Fitting a Helical Minibinder to the Cold Shock-Like Protein CspD

Aromatic rings exposed on a β-sheet pose a chemical problem: a binder must cover a broad nonpolar surface while accommodating the polar and charged groups around it. The cold shock-like protein CspD presents such a site, and a 93-residue minibinder was varied against it. All structures and binding outcomes described here were predicted by computer, and none was measured.

Target sequence: MASGTVKWFNNAKGFGFICPDQGGEDVFAHYSTIEMEGYRTLKAGQPVQFEVEQGPKGMHASAISPTK

Starting binder: SNLSEDEINELRDRLVDIAMKMLEKDMQKVKDKKRYLREEKGMSDKEIVKELEDDMEKIKNKAKEILKDEPNKDAVDLVAKGIYYPYWWELFN

Structure prediction before any mutation:
Amino acid sequence: MASGTVKWFNNAKGFGFICPDQGGEDVFAHYSTIEMEGYRTLKAGQPVQFEVEQGPKGMHASAISPTK
Amino acid sequence: SNLSEDEINELRDRLVDIAMKMLEKDMQKVKDKKRYLREEKGMSDKEIVKELEDDMEKIKNKAKEILKDEPNKDAVDLVAKGIYYPYWWELFN
Repeated sequence: MASGTVKWFNNAKGFGFICPDQGGEDVFAHYSTIEMEGYRTLKAGQPVQFEVEQGPKGMHASAISPTK
Repeated sequence: SNLSEDEINELRDRLVDIAMKMLEKDMQKVKDKKRYLREEKGMSDKEIVKELEDDMEKIKNKAKEILKDEPNKDAVDLVAKGIYYPYWWELFN
């Protein structure tokens, strides 16, 4: 389980990036991996917890949930 | 003066919309090639990624060309990299 802050998120297209708290490369985030009730959205500056998974083209976030 | 965080995010969203609209045909060609590689050649996901790497790099480079006149070059770079990953996601999800 990692933590970070949403760098930006395009709600119309359903994707964005998370800046990990421990540093390193930004992590790709797709709306389908967001775990929340209702419409799955994120916004810049939002604190989140997430897992990192190896996809076919690199690492991406999964099981994304707001920490607040 | 400097853009606010909201203004920067709106710029990025607008640049994504512009680039993705202009890349629709190019991305459809990649989707068609992916389908051919899967259905006619029987390739695995790993093999398909290798076969499409150059095609997808061309998509990313074309995004930069489409947005070359935008003065905020950090936003252009972020958007070009940013649409690359959702396009890869779309091919396999």

The site centered on target W8, F15, F17, F28 and H30, bordered by loop residues K13 and K57. Binder helices 1 and 3 supplied most contacts. Each candidate was made from the current lead, initially the starting binder, and compared with it. Mutations were carried forward only when predicted binding improved.

1. Y85E replaced a helix 3 tyrosine that rested on target F17 and F28. The candidate was predicted to bind far worse. No reliable binding arrangement emerged, probably because glutamate removed ring packing and put a carboxylate against nonpolar surface.

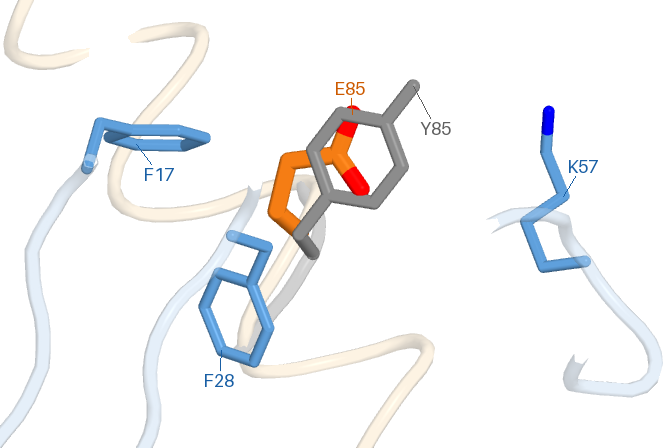
Y85E near target F17, F28 and K57, with the old side chain in gray, the new one in orange and target residues in blue. Dashes in these pictures mark polar contacts in a single prediction; the text goes by what most predictions agree on, which may be fewer bonds.

2. L78R changed a helix 3 leucine lying against target K7 and W8. The modelled interface deteriorated. The binder's placement became uncertain; lost hydrophobic packing and repulsion from target K7 were plausible causes.

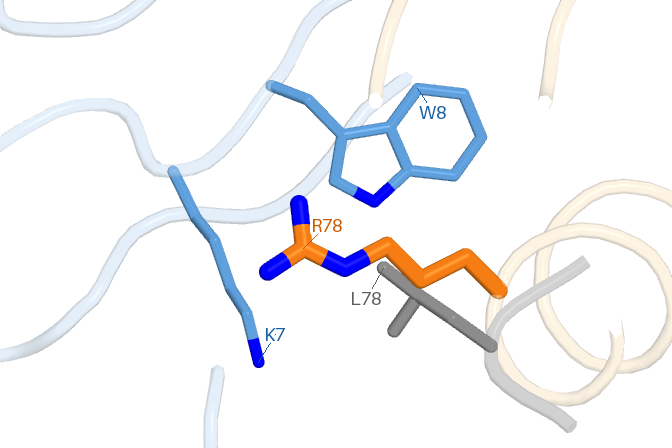
L78R, overlaid on the earlier design's pose, beside target K7 and W8.

3. I83Y altered a helix 3 residue that only grazed target F15. The mutation was predicted to diminish binding sharply. No dependable pose remained, and the slight original contact did little to explain this, although the larger ring may have lacked room.

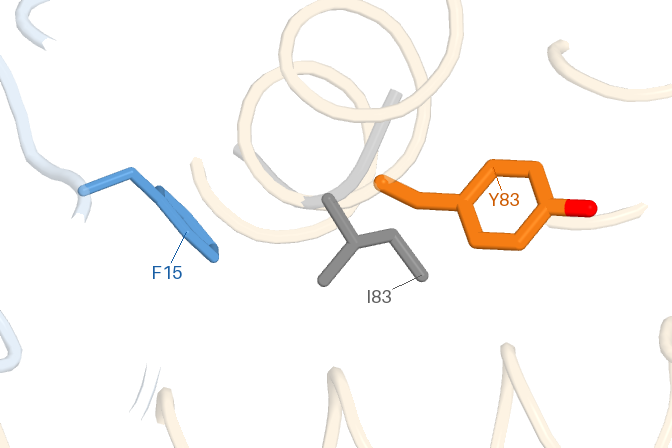
I83Y beside target F15.

4. D13G/I83L changed the helix 1 aspartate hydrogen-bonded to target N10, along with the isoleucine at the edge of target F15. This candidate was predicted to bind worse. It could not be positioned reliably. Glycine may have cost a hydrogen bond and loosened the helix, but the mutations' effects could not be separated.

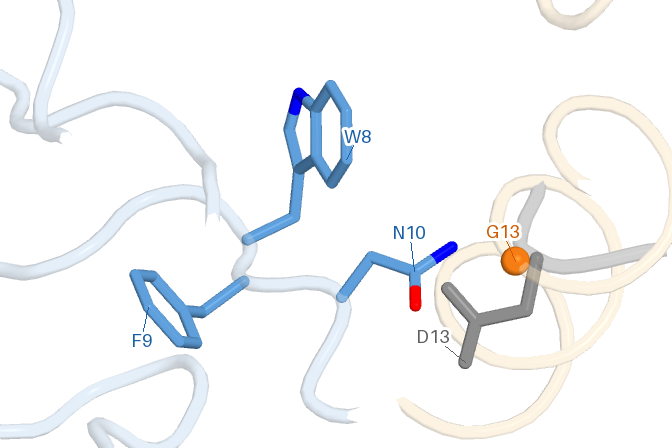
D13G near target W8, F9 and N10.

5. Y85I exchanged the ring covering target F17 and F28 for a branched aliphatic group. The modelled interface deteriorated. New contacts could not be assigned, but hydrophobicity alone appeared insufficient here, perhaps because isoleucine lacked tyrosine's reach and flat face.

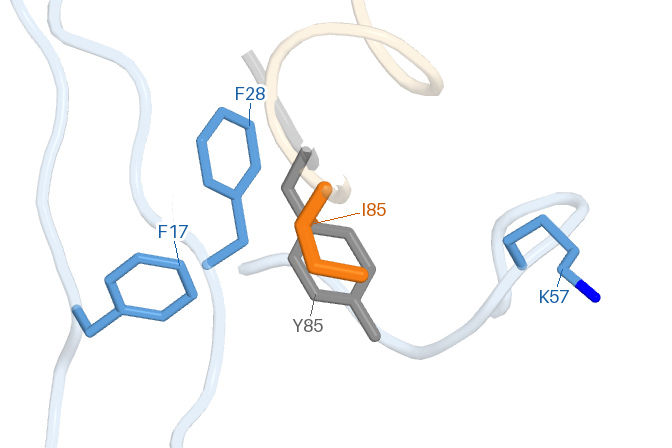
Y85I with target F17, F28 and K57.

6. R12E reversed the charge of a helix 1 residue lying on target W8. The mutation was predicted to diminish binding. The bound geometry was unresolved; a carboxylate was probably a poorer neighbor than arginine for the electron-rich indole ring.

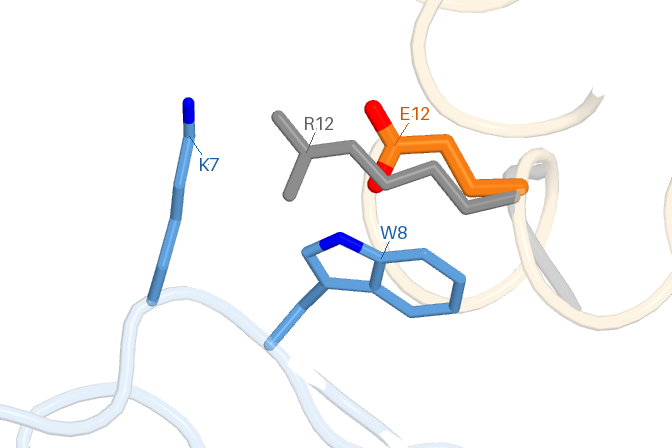
R12E, superimposed on the earlier design's pose, with target K7 and W8.

7. D17E lengthened a helix 1 acid in marginal contact with target K13. Predicted binding was essentially unchanged. The glutamate formed a salt bridge with that lysine, but competition from water may have left the pair worth little.

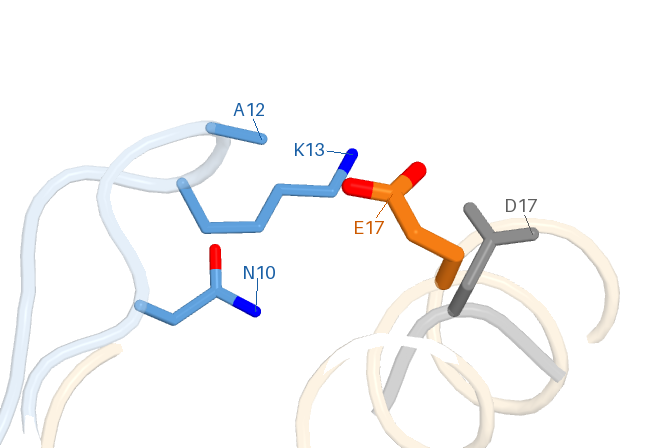
D17E near target N10, A12 and K13.

8. K81H replaced a helix 3 lysine that brushed target F17. The modelled interface held steady. Histidine made no persistent target contact, suggesting that the original touch had contributed little.

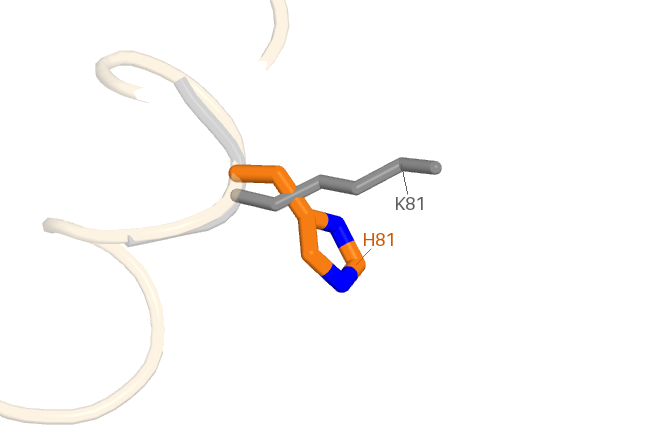
K81H, with no target residue near enough to be drawn.

9. Y85N substituted a short amide for the tyrosine against target F17 and F28. The candidate was predicted to bind much worse. It had no trustworthy pose. Because asparagine is neutral, lost coverage of the phenylalanines seemed costly even without an added charge.

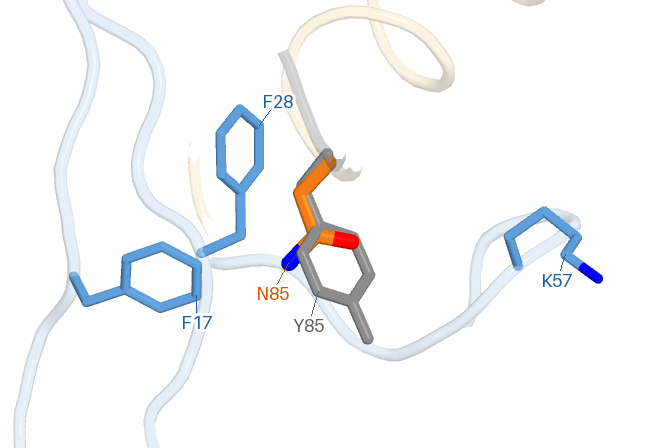
Y85N beside target F17, F28 and K57.

10. D13N neutralized the aspartate hydrogen-bonded to target N10. The candidate was predicted to bind about as well as the current lead. Asparagine hydrogen-bonded to target W8 and still touched target N10, which gained a hydrogen bond from binder D17. One polar arrangement apparently replaced another of similar value.

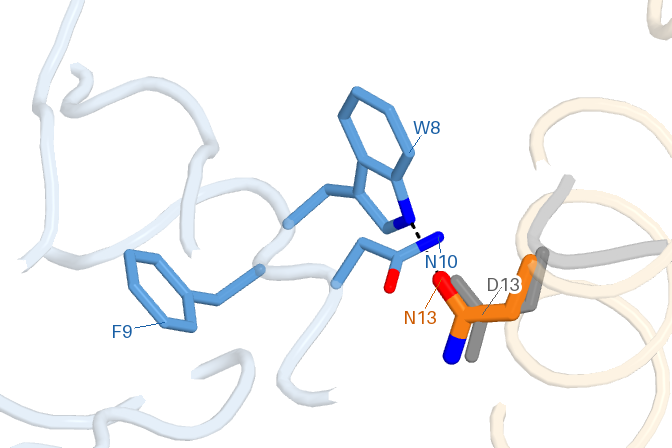
D13N with target W8, F9 and N10.

11. V16Y enlarged a helix 1 residue seated against target W8 and F15. The modelled interface improved, and this candidate became the current lead. Tyrosine kept both contacts and reached target K13. Binder N9 and R12 gained hydrogen bonds to the backbone of target F9 and K7, respectively, and binder N9 met target A44, while binder M20 and V49 left target K13 and P56. Fuller packing and the new bonds probably outweighed those losses.

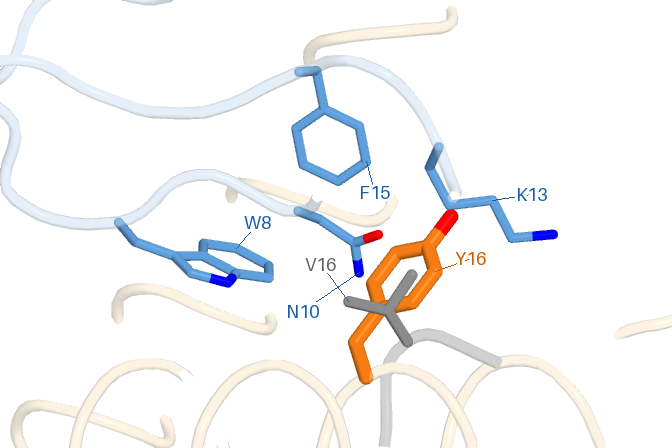
V16Y among target W8, N10, K13 and F15.

12. F92N replaced a helix 3 phenylalanine resting on target P56. Predicted binding stayed about level. Asparagine maintained the contact, and binder L78 also reached target D26, so a ring seemed dispensable at position 92.

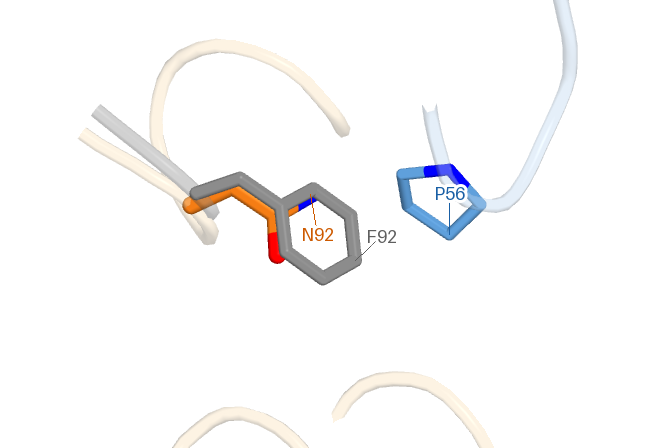
F92N beside target P56.

13. Y85K changed the tyrosine that now contacted target F17, F28 and K57 and hydrogen-bonded to the backbone of the last. The modelled interface deteriorated severely. No convincing complex formed, and lysine's narrow, flexible chain presumably covered the rings too poorly to offset burying its charge.

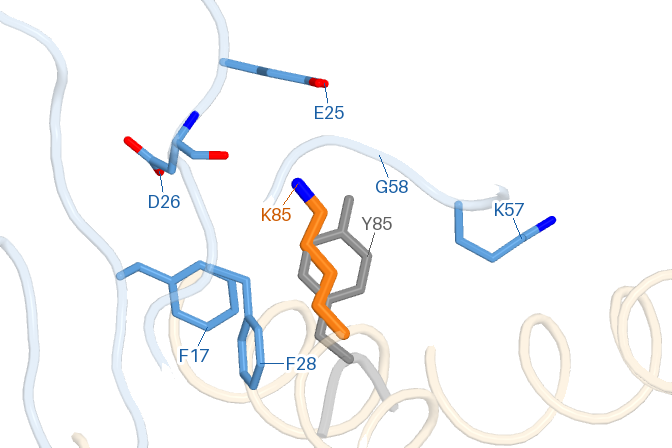
Y85K, overlaid on the earlier design's pose, near target F17, F28, K57 and G58.

14. Y85R/P86Y replaced that same tyrosine and the adjacent proline, which lay against target F15 and F28. The pair was predicted to boost binding, and both mutations entered the current lead. Arginine packed against target F17, F28 and G58 and hydrogen-bonded to the backbone of target K57, G58 and M59, while the new tyrosine touched target F15. Binder N9, V79 and F92 lost contact with target A44, W8 and P56, respectively. Unlike lysine, arginine has a flat end group, which may have covered the rings while donating hydrogen bonds. Removing proline may also have relaxed the helix; neither mutation was tested alone.

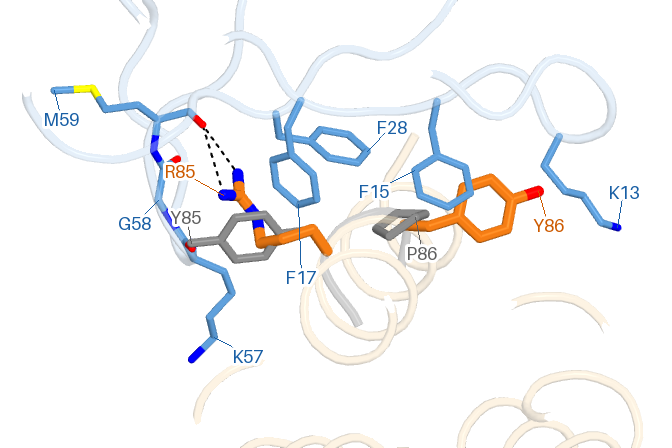
Y85R/P86Y with target F15, F17, F28, K57, G58 and M59.

15. R12L removed an arginine that lay on target W8 and hydrogen-bonded to the backbone of target K7. Predicted to bind better, the candidate became the current lead. Leucine lost the hydrogen bond but kept the tryptophan contact. Binder N9 regained target A44, and binder Y86 reached target F28 and H30. Considered alongside R12E, this suggested that the indole was better served by a nonpolar neighbor.

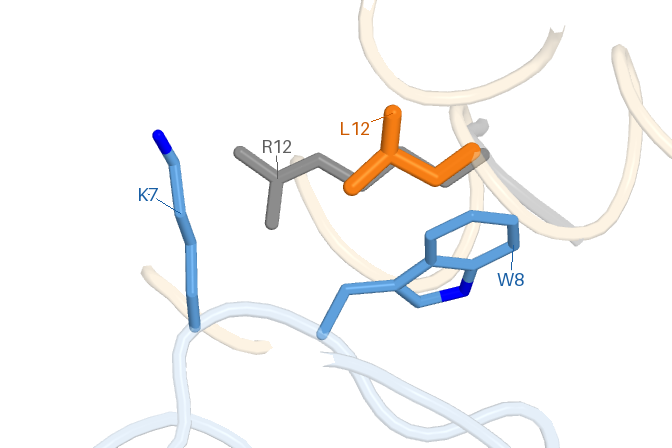
R12L beside target K7 and W8.

16. K81W placed an indole where lysine now packed against target F17. The mutation was predicted to diminish binding. Tryptophan found no lasting partner. Binder D17 gained a salt bridge to target K13 and binder M20 met target K13 and F15, but binder E5 and N9 left target A44, and N9 lost its bond to the backbone of target F9. The bulky ring may have shifted the binder unfavorably.

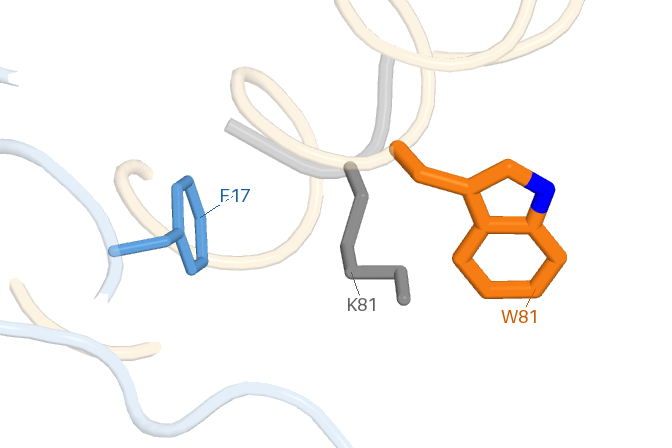
K81W near target F17.

17. Y16L exchanged the tyrosine touching target W8, K13 and F15 for leucine. The modelled interface improved, making this candidate the current lead. Leucine contacted target W8, N10 and F15, binder M20 returned to target K13, and binder E5 hydrogen-bonded to the backbone of target G45. Binder N9 lost its contacts with target F9 and A44, and binder D13 its packing on target N10. Leucine's intermediate size may have fitted better than either valine or tyrosine.

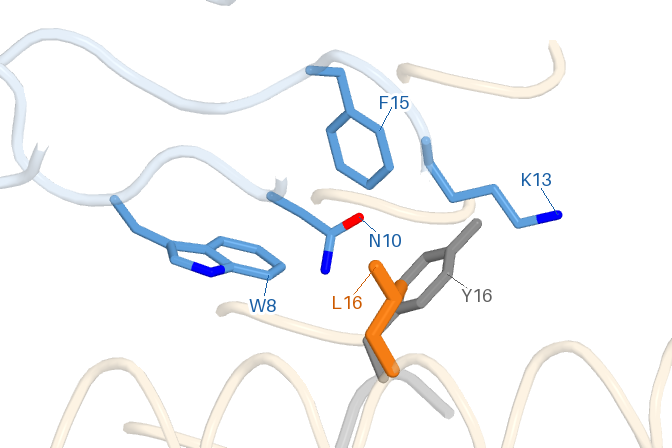
Y16L among target W8, N10, K13 and F15.

18. V49E introduced an acid at a helix 2 position that skimmed target K57. Predicted binding scarcely moved, and the current lead was retained. Glutamate only brushed target P56 and K57, apparently too loosely for a salt bridge, and binder R85 lost its hydrogen bond to the backbone of target K57.

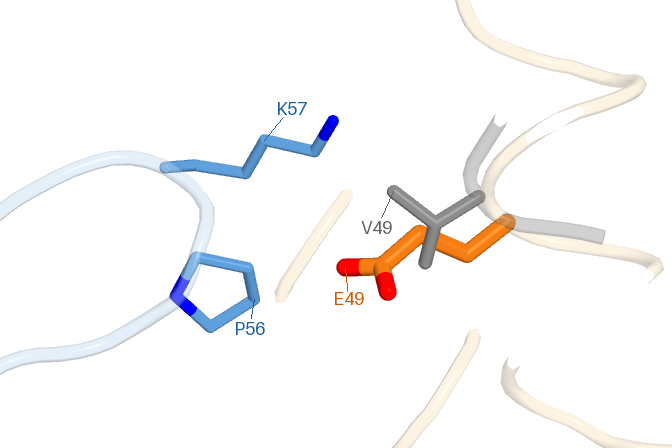
V49E beside target P56 and K57.

The best design was candidate 17, which carried R12L/V16L/Y85R/P86Y relative to the starting binder. It was predicted to bind far better than the start, with a confidently modelled interface.

Final binder: SNLSEDEINELLDRLLDIAMKMLEKDMQKVKDKKRYLREEKGMSDKEIVKELEDDMEKIKNKAKEILKDEPNKDAVDLVAKGIYRYYWWELFN

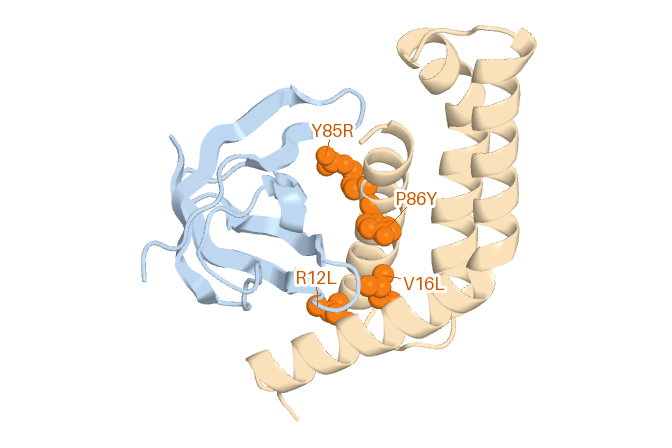
The final complex, with the target in pale blue, the binder in pale orange and side chains differing from the start as orange spheres.

Overall, the predictions favored covering the target's rings with well-fitting side chains and placing hydrogen bonds around them. On binder helix 1, this meant leucines at 12 and 16 against target W8, the latter also meeting target F15, and aspartate or asparagine at 13 beside target N10. On helix 3, it meant leucine at 78 and a long, flat-ended side chain at 85 over target F17 and F28: tyrosine or, better, arginine paired with tyrosine at 86. Binder W89 against target F28, H30 and H60, and binder E53, Y84 and W88 around target K57, also supported the interface but were never varied.

The predictions disfavored glutamate at binder position 12, arginine at 78, tryptophan at 81, tyrosine at 83, the D13G/I83L pair, and glutamate, asparagine, isoleucine or lysine at 85. Glutamates placed near the target's loop lysines brought no predicted gain; the favored changes all lay against its aromatic face.